User: Which surface of the target does this nanobody cover? The target is the probable FKBP-type 16 kDa peptidyl-prolyl cis-trans isomerase of Pseudomonas fluorescens.

Target: MTDQVLAEQRIGQNTEVTLHFALRLENGDTVDSTFDKAPATFKVGDGNLLPGFEAALFGFKAGDKRTLQILPENAFGQPNPQNVQIIPRSQFQNMDLSEGLLVIFNDAANTELPGVVKAFDDAQVTIDFNHPLAGKTLTFDVEIIDVKAL

Starting nanobody: EVQLVESGGGVVQPGRSLRLSCAASGFTFSFSNMHWVRQAPGKGLEWIGNINYIGFTNYNPSLKSLVTISRDDSTNTLYLQMNSLRAEDTAIYYCARGKLTPSGRLTDRLDYWGKGTLVTVSS

Folding the sequences together gives this model.
């Protein structure tokens, strides 16, 4: 007869979590992964991890393996249409444009503004200045290695 | 203009802890993957680790138990906490920015570096 007296620690406030994870786009591309490296460790509630990712892990325990879908509202939100700008093609002189190309602009304060080419024609280029993951549903594969109370 | 300014270095006794800061400006810090790298006297560059724009960290396995990387997007500041410092931790410590990709995929390419801050571990 197995004597199971101790409750396993579950992920929650004031816990330290060690895990392997992979974060992937819908097309299967990997945003980040630890499965070929050392596992990651983080402390719940320290403010480093985005809340939607942290909350998705609550209640899991060591040994748990999960594939989670993180919707935009729990990740980087929906793209703001005001962050999509149409810029004259002439400002891209001699640039070989393609959809998905990252272009770095500077504002009046010389702050870098990265934007991604959404579309273009002979007259205009549509640039998306939203976060690259805005509007994206992400696949979050996790393997919980250890959870300990802080 | 992109600037990364490290601070918090100095002379510290062995066994002590030290927290370095990196003040970032001139770019959207919250979109960025941030790294710490060090160079000991007469040695090559040694990658310490990173923290991505989601908040997950990856560390050099040889240093994982000794360091913690954190970020504060409200103040555009990257931190390196070092514990149980040893003489071999004497180095110039750099913060660096990871290259942004159009898809959001992370890369190991670093496109901007700070000037560094010197940490000397000495009795």
């Amino acid at each position: 007869m197995t004597d199971q007296v101790l409750a396993e620690q579950r992920i929650g406030q004031n816990t330290e979590v060690t895990l392997h994870f992979a974060l992937r786009l819908e097309n299967g591309d990997t945003v980040d992964s630890t499965f070929d490296k050392a596992p990651a460790t983080f402390k719940v509630g320290d403010g480093n991890l985005l809340p939607g990712f942290e909350a998705a892990l609550f209640g899991f325990k060591a040994g748990d393996k999960r594939t989670l879908q993180i919707l935009p509202e729990n990740a980087f939100g929906q793209p703001n249409p005001q962050n999509v700008q149409i810029i004259p093609r002439s400002q891209f002189q001699n640039m070989d444009l393609s959809e998905g190309l990252l272009v770095i602009f500077n504002d009046a304060a010389n702050t870098e503004l990265p934007g991604v080419v959404k579309a273009f024609d002979d007259a205009q280029v549509t640039i998306d200045f939203n976060h690259p993951l805005a509007g994206k549903t992400l696949t979050f594969d996790v393997e919980i290695i250890d959870v300990k109370a802080l | 203009e992109v600037q990364l300014v490290e601070s918090g270095g100095g002379v510290v006794q062995p066994g002590r802890s030290l927290r370095l800061s990196c003040a970032a400006s001139g770019f959207t810090f919250s979109f960025s993957n941030m790294h710490w790298v060090r160079q000991a006297p007469g040695k090559g560059l040694e990658w310490i680790g990173n923290i991505n724009y989601i908040g997950f960290t990856n560390y050099n396995p040889s240093l994982k138990s000794l360091v913690t990387i954190s970020r504060d997007d409200s103040t555009n500041t990257l931190y390196l906490q070092m514990n149980s410092l040893r003489a071999e931790d004497t180095a110039i410590y750099y913060c660096a920015r990871g290259k942004l990709t159009p898809s959001g995929r992370l890369t190991d390419r670093l496109d901007y570096w700070g000037k560094g801050t010197l940490v000397t571990v000495s009795s």

Advisor: CDR2 covers a hydrophobic patch that includes target Phe21, Phe42, Leu49, Leu50 and Phe76, while CDR1 and CDR3 reach target Val31, Glu112, Pro114 and His131. Every structure and outcome here is a prediction, with no binding measurement behind it. Numbering is sequential along each chain, not by antibody convention.

User: What does I51H/G55M/T101L do to the binder?

Advisor: In CDR2, Ile51 rests on target Asn48 and Gly55 grazes Asn48 and Leu49; in CDR3, Thr101 brushes target Leu102 and Pro132. The design ranks far lower, with no reliable pose. Methionine may crowd the tight spot glycine occupies, though any of the three mutations could be responsible.

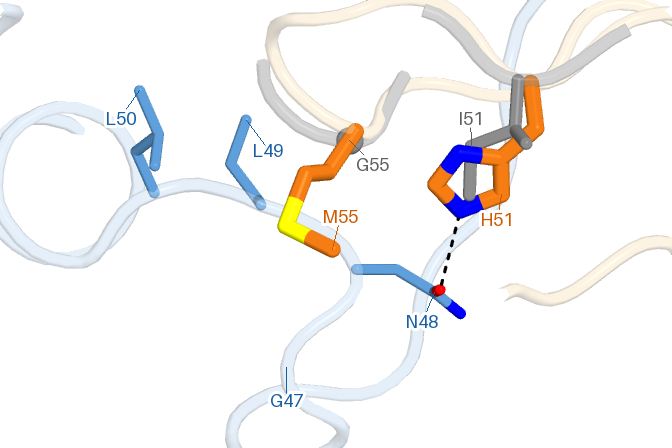
G55M and I51H near target Asn48 and Leu49, with old side chains gray, new ones orange and target residues blue. The close-ups each come from a single predicted structure, whose polar contacts are dashed; a bond that most other predictions lack is treated as absent in the text.

User: And F31N/Y53N?

Advisor: Phe31 in CDR1 lies against target Asn130 and His131, and Tyr53 in CDR2 against target Phe76, His131 and Leu133. By the model, binding becomes far less likely. No dependable pose emerges, plausibly because small polar amides cannot replace the rings' packing.

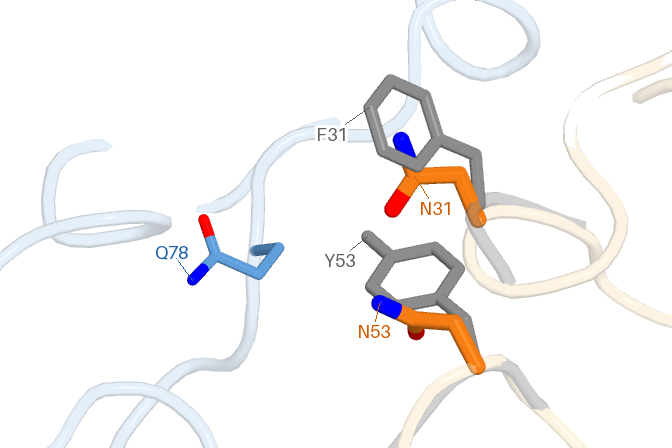
F31N and Y53N with target Gln78, the old binder overlaid on the new pose.

User: How about G26S/T101W?

Advisor: Gly26 in CDR1 hydrogen-bonds to target Glu112, backbone to backbone, while Thr101 only skims the target. This design ranks lower. Its placement is uncertain, so contacts cannot explain why.

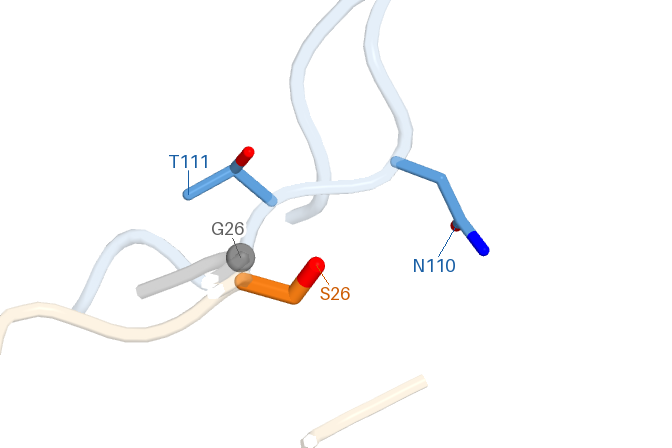
G26S beside target Asn110 and Thr111.

User: What about G26Y/G55L?

Advisor: These replace the glycines next to target Glu112 and Asn48, and the result ranks far lower. There is no trustworthy pose; position 55 may need glycine's small size or backbone freedom.

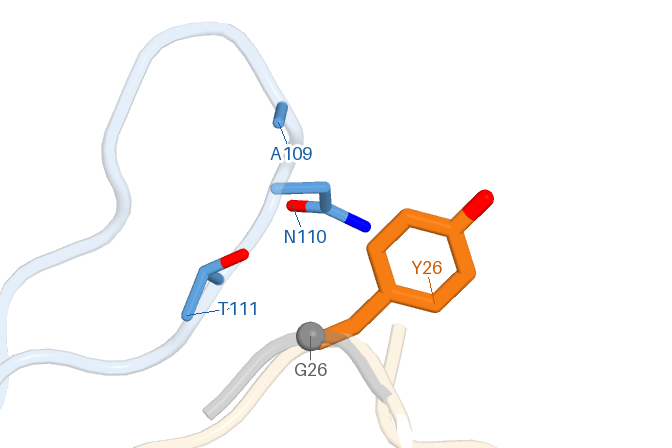
G26Y near target Ala109, Asn110 and Thr111.

User: What happens with F56Y/L106M?

Advisor: Phe56 in CDR2 nestles among target Phe21, Phe42, Leu49 and Phe140. Leu106 in CDR3 touches target Val31 and Asp32 and bonds to the Val31 backbone. The design is far less likely to bind, by the model, and has no settled pose. Burying a hydroxyl among nonpolar residues is a plausible cost.

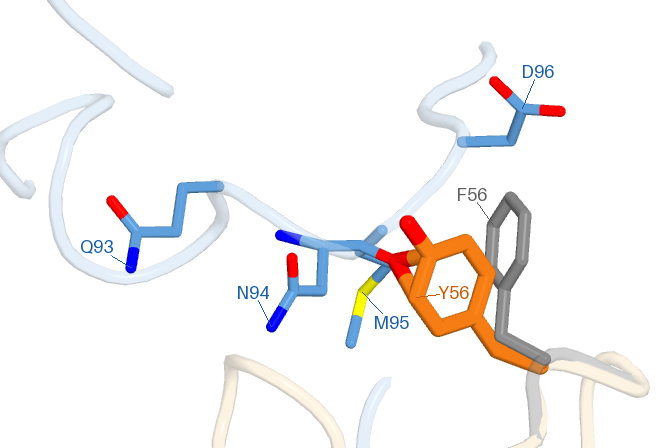
F56Y with target Gln93 through Asp96, the old binder overlaid on the new pose.

User: And G26H/L100M?

Advisor: Gly26 holds the backbone bond to target Glu112, and Leu100 in CDR3 leans on target Pro114. The pair ranks slightly higher and becomes the working design. His26 and Met100 keep those same contacts, leaving the small gain unexplained.

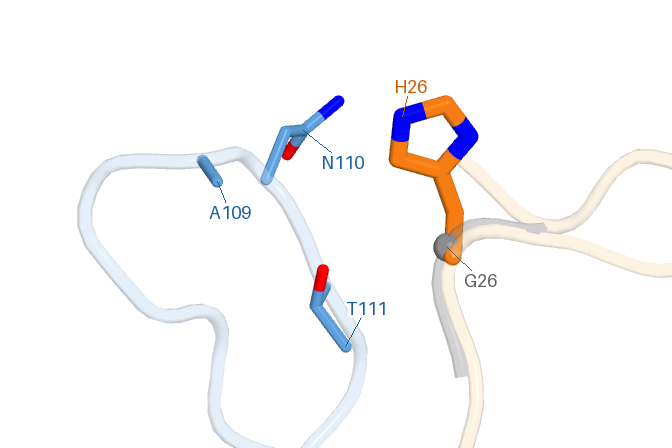
G26H beside target Ala109, Asn110 and Thr111.

User: How does I54Y/G55K fare?

Advisor: Ile54, next to Gly55 in CDR2, fits against target Leu23, Phe53 and Phe76 and bonds to the Leu50 backbone. The design ranks far lower and cannot be placed reliably. A bulky phenol and a charged lysine probably suit this hydrophobic patch poorly.

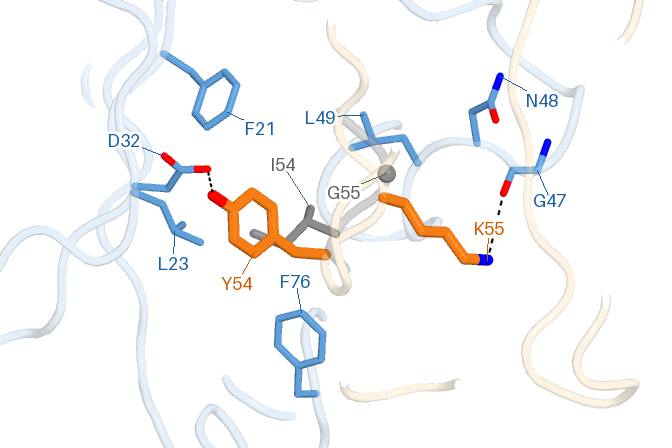
I54Y and G55K with target Leu23, Asn48, Leu49 and Phe76.

User: What about F56L/N58S/R109E?

Advisor: Phe56 occupies the phenylalanine-rich pocket, Asn58 lightly touches target Asp32, Thr34, Lys37 and Ala38, and Arg109 in CDR3 has no lasting contact. This ranks higher, so all three mutations enter the working design. Leu56 keeps the pocket contacts and Ser58 skims target Ala38 through Ala40. Binder Ile54 gains packing with target Leu49 and Leu50, and binder Thr57 gains a backbone bond to target Thr41. Smaller side chains may let CDR2 seat more closely.

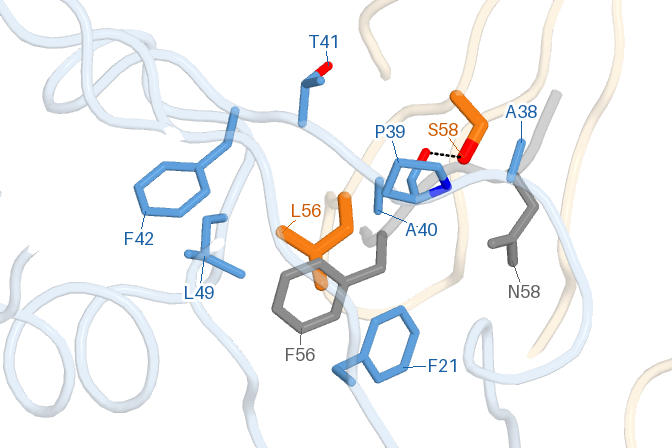
F56L and N58S with target Phe21, Ala38 through Phe42, and Leu49.

User: And H26G/F31Y?

Advisor: His26 now packs against and hydrogen-bonds to target Thr111, while Phe31 meets target His131 and Pro132. The model makes this design far less likely to bind. Gly26 keeps only the Glu112 bond, Tyr31 bonds to the backbone of target Phe129 and His131, and contacts with target Asn48 disappear. The new hydrogen bonds may hold the binder in a poorer position.

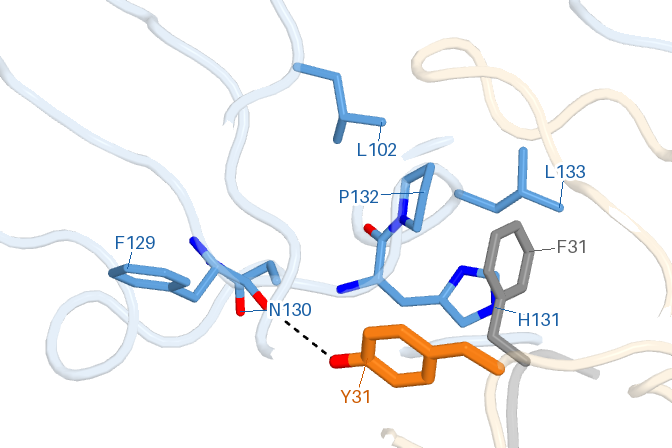
F31Y with target Leu102 and Phe129 through Leu133.

User: What does Y53A/L56Y do?

Advisor: Tyr53 covers target Phe76 and Leu133, and Leu56 fills the pocket by target Phe21. The design ranks far lower, without a credible pose. Lost packing at 53 and a buried hydroxyl at 56 could both contribute.

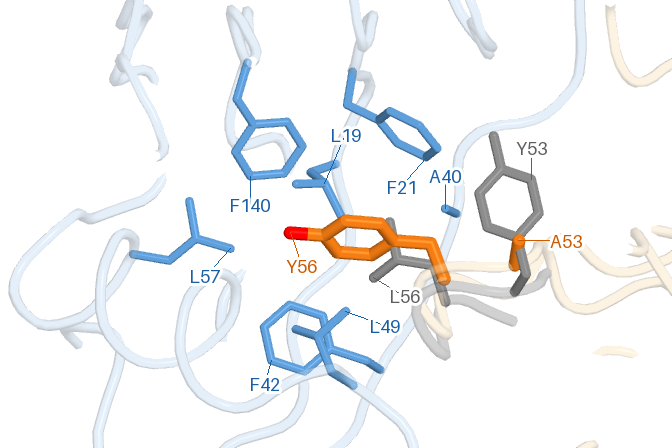
L56Y and Y53A with target Phe21, Phe42, Leu49 and Phe140.

User: How about G104F/L106G?

Advisor: In CDR3, Gly104 grazes target Val31, and Leu106 bonds to that residue's backbone and touches Asp32. The rank is about the same, and the working design stays. Phe104 reaches target Leu102, His131, Pro132 and Leu133, while Gly106 keeps the backbone bond. New packing may offset the lost leucine.

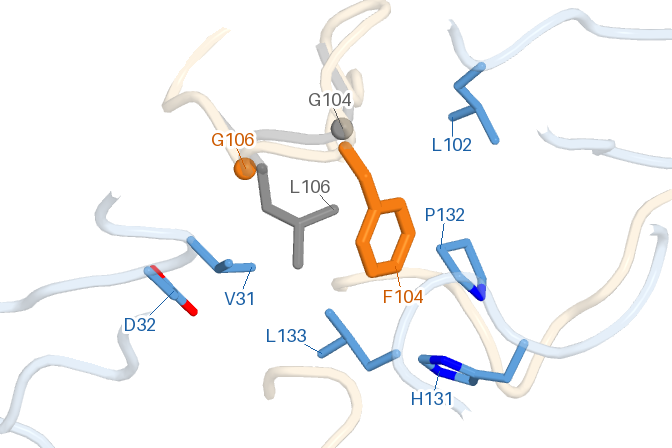
G104F and L106G with target Val31, Asp32, Leu102 and Pro132.

User: And H26G/L56F?

Advisor: His26 contacts target Thr111, and Leu56 sits in the pocket. Restoring both starting residues ranks lower. Phe56 additionally reaches target Leu19 and Ala40, but binder Ile54 loses its packing against target Leu49, Leu50 and Phe76. The larger ring may unseat Ile54, although removing the histidine could also matter.

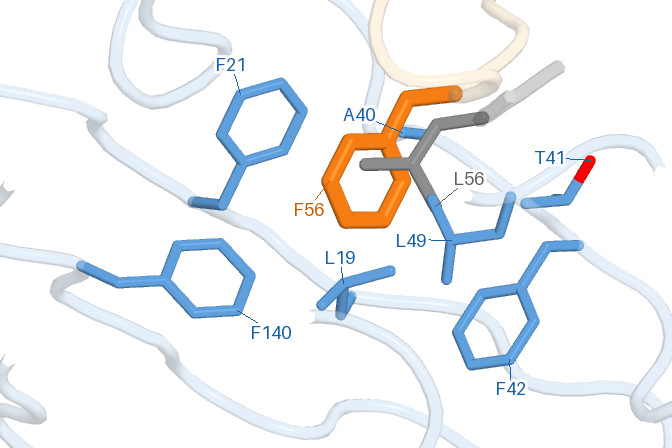
L56F among target Leu19, Phe21, Ala40, Phe42 and Phe140.

User: What happens with I54F/L106G?

Advisor: Ile54 contacts target Leu23, Leu49, Leu50, Phe53 and Phe76, and Leu106 lies along target Val31 and Asp32. Binding is less likely, by the model. Phe54 trades target Leu49 for Phe21, Gly106 loses the backbone bond, and binder Asn52 no longer bonds to target Asp32. The ring may shift the loop enough to disturb nearby polar contacts.

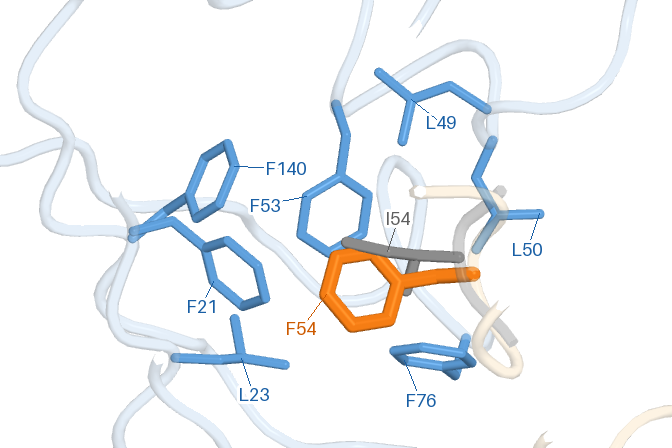
I54F among target Phe21, Leu23, Leu50, Phe53 and Phe76.

User: What about I51L/S58I/R97K?

Advisor: Ile51 touches target Asn48, Ser58 skims target Ala38 through Ala40, and Arg97 in CDR3 forms a salt bridge with target Glu112. The design ranks about level and is not kept. Ile58 packs against target Thr34, Ala38 and Ala40, while Leu51 loosens and Lys97 drops the bridge, so gains and losses may cancel.

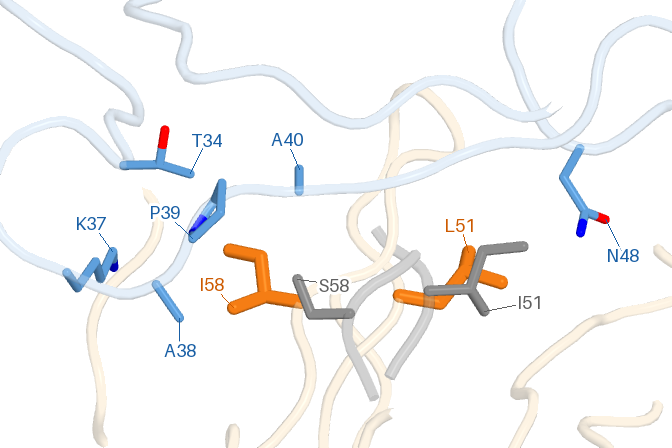
S58I and I51L with target Thr34, Ala38, Ala40 and Asn48.

User: And F31Y/I54F/G55V?

Advisor: Phe31 rests on target His131 and Pro132, Ile54 on the hydrophobic patch, and Gly55 lies beside target Asn48 and Leu49. This ranks far lower, with no clear pose. Added bulk at adjacent CDR2 positions may prevent the loop from seating.

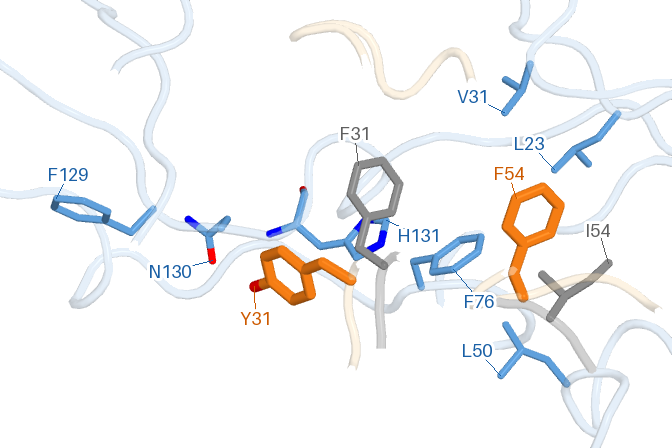
I54F and F31Y with target Leu50, Phe76, Asn130 and His131.

User: How does F31Y/R105E fare?

Advisor: Phe31 has those same partners, and Arg105 in CDR3 lies against target Val31. The design ranks lower. Glu105 still touches Val31, while Tyr31 exchanges target Pro132 for Asn130 and bonds to the His131 backbone. That bond may not repay stripping water from the hydroxyl, but the charge reversal could equally be responsible.

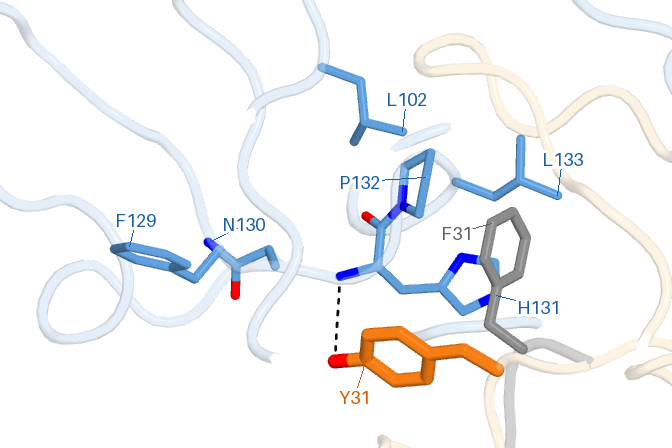
F31Y near target Asn130, His131 and Pro132.

User: What about H26G/L106G?

Advisor: These remove the side chains touching target Thr111 and Asp32. By the model, the result is less likely to bind. Gly106 leaves the target, and binder Thr57 loses a hydrogen bond to target Thr41. A more flexible CDR3 may be part of the cost.

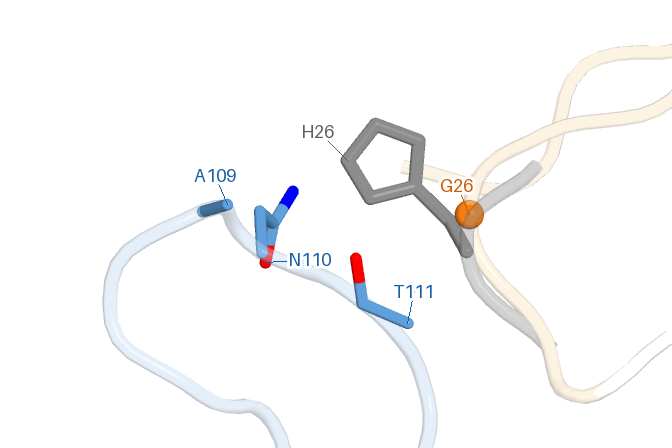
H26G beside target Ala109, Asn110 and Thr111.

User: And H26G/Y53L?

Advisor: His26 engages target Thr111 and Glu112, and Tyr53 lies on target Phe76 and Leu133. This ranks far higher and becomes the working design. Gly26 retains the Glu112 bond, Leu53 keeps Phe76, and binder Met100 gains target Ile104, though some contacts with target Asn48 and Asp32 go. The contacts alone do not explain so large a gain. Since the other designs with H26G rank lower, a better fit of compact, nonpolar leucine is the likelier cause, but it is not isolated.

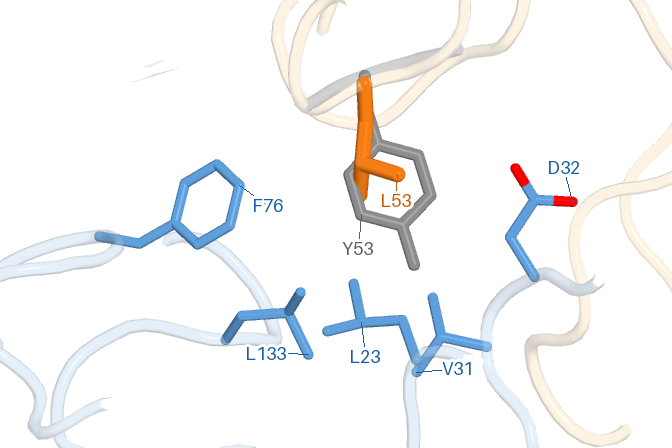
Y53L with target Leu23, Val31, Asp32, Phe76 and Leu133.

User: What does T28L/I54Y/L56Y do?

Advisor: Thr28 in CDR1 touches target Pro114, while Ile54 and Leu56 share the hydrophobic patch around target Leu49. The design ranks far lower and lacks a convincing pose. Two tyrosines probably bring too much bulk and polarity there.

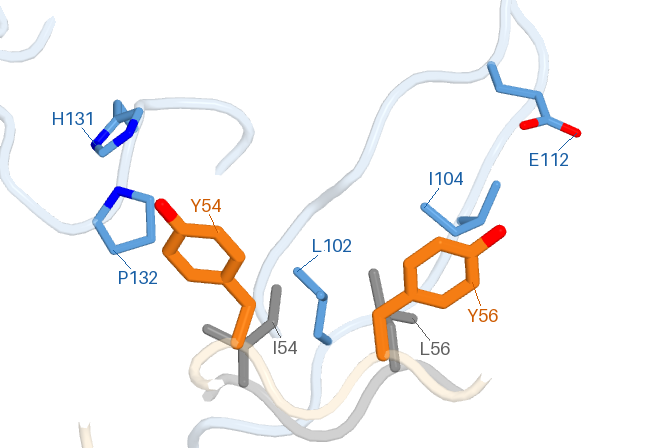
I54Y and L56Y with target Leu102, Ile104 and His131, the old binder overlaid on the new pose.

User: Which design is best overall?

Advisor: The one carrying Y53L/F56L/N58S/L100M/R109E, with position 26 back to glycine. It ranks far higher than the start, and its interface is confidently predicted.

Final nanobody: EVQLVESGGGVVQPGRSLRLSCAASGFTFSFSNMHWVRQAPGKGLEWIGNINLIGLTSYNPSLKSLVTISRDDSTNTLYLQMNSLRAEDTAIYYCARGKMTPSGRLTDELDYWGKGTLVTVSS

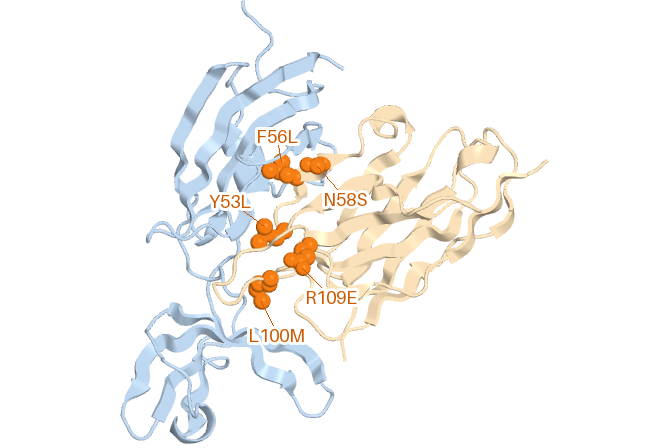
The final complex, target pale blue and binder pale orange, with side chains that differ from the start as orange spheres.

User: What does this target want from a binder?

Advisor: The predictions favor medium-sized aliphatic side chains in CDR2: Leu53 on target Phe76, Ile54 against target Leu49, Leu50, Phe53, Phe76 and Phe140, and Leu56 by target Phe21 and Phe42. They also favor keeping binder Gly55, and Phe31 against target His131 and Pro132.

Around that core, binder Asn33 and Asn52 hydrogen-bond to target Asp32, and binder Gly26, Thr57 and Leu106 pair with the backbones of target Glu112, Thr41 and Val31. Binder Met100 covers target Leu102 and Ile104, while binder Arg97 and Asp108 form salt bridges with target Glu112 and Lys37.

The predictions disfavor aromatic rings at binder position 54, larger residues at 55, tyrosine at 31 or 56, and alanine or asparagine at 53. Each of these appears only alongside other mutations, so the patterns that recur deserve the most trust.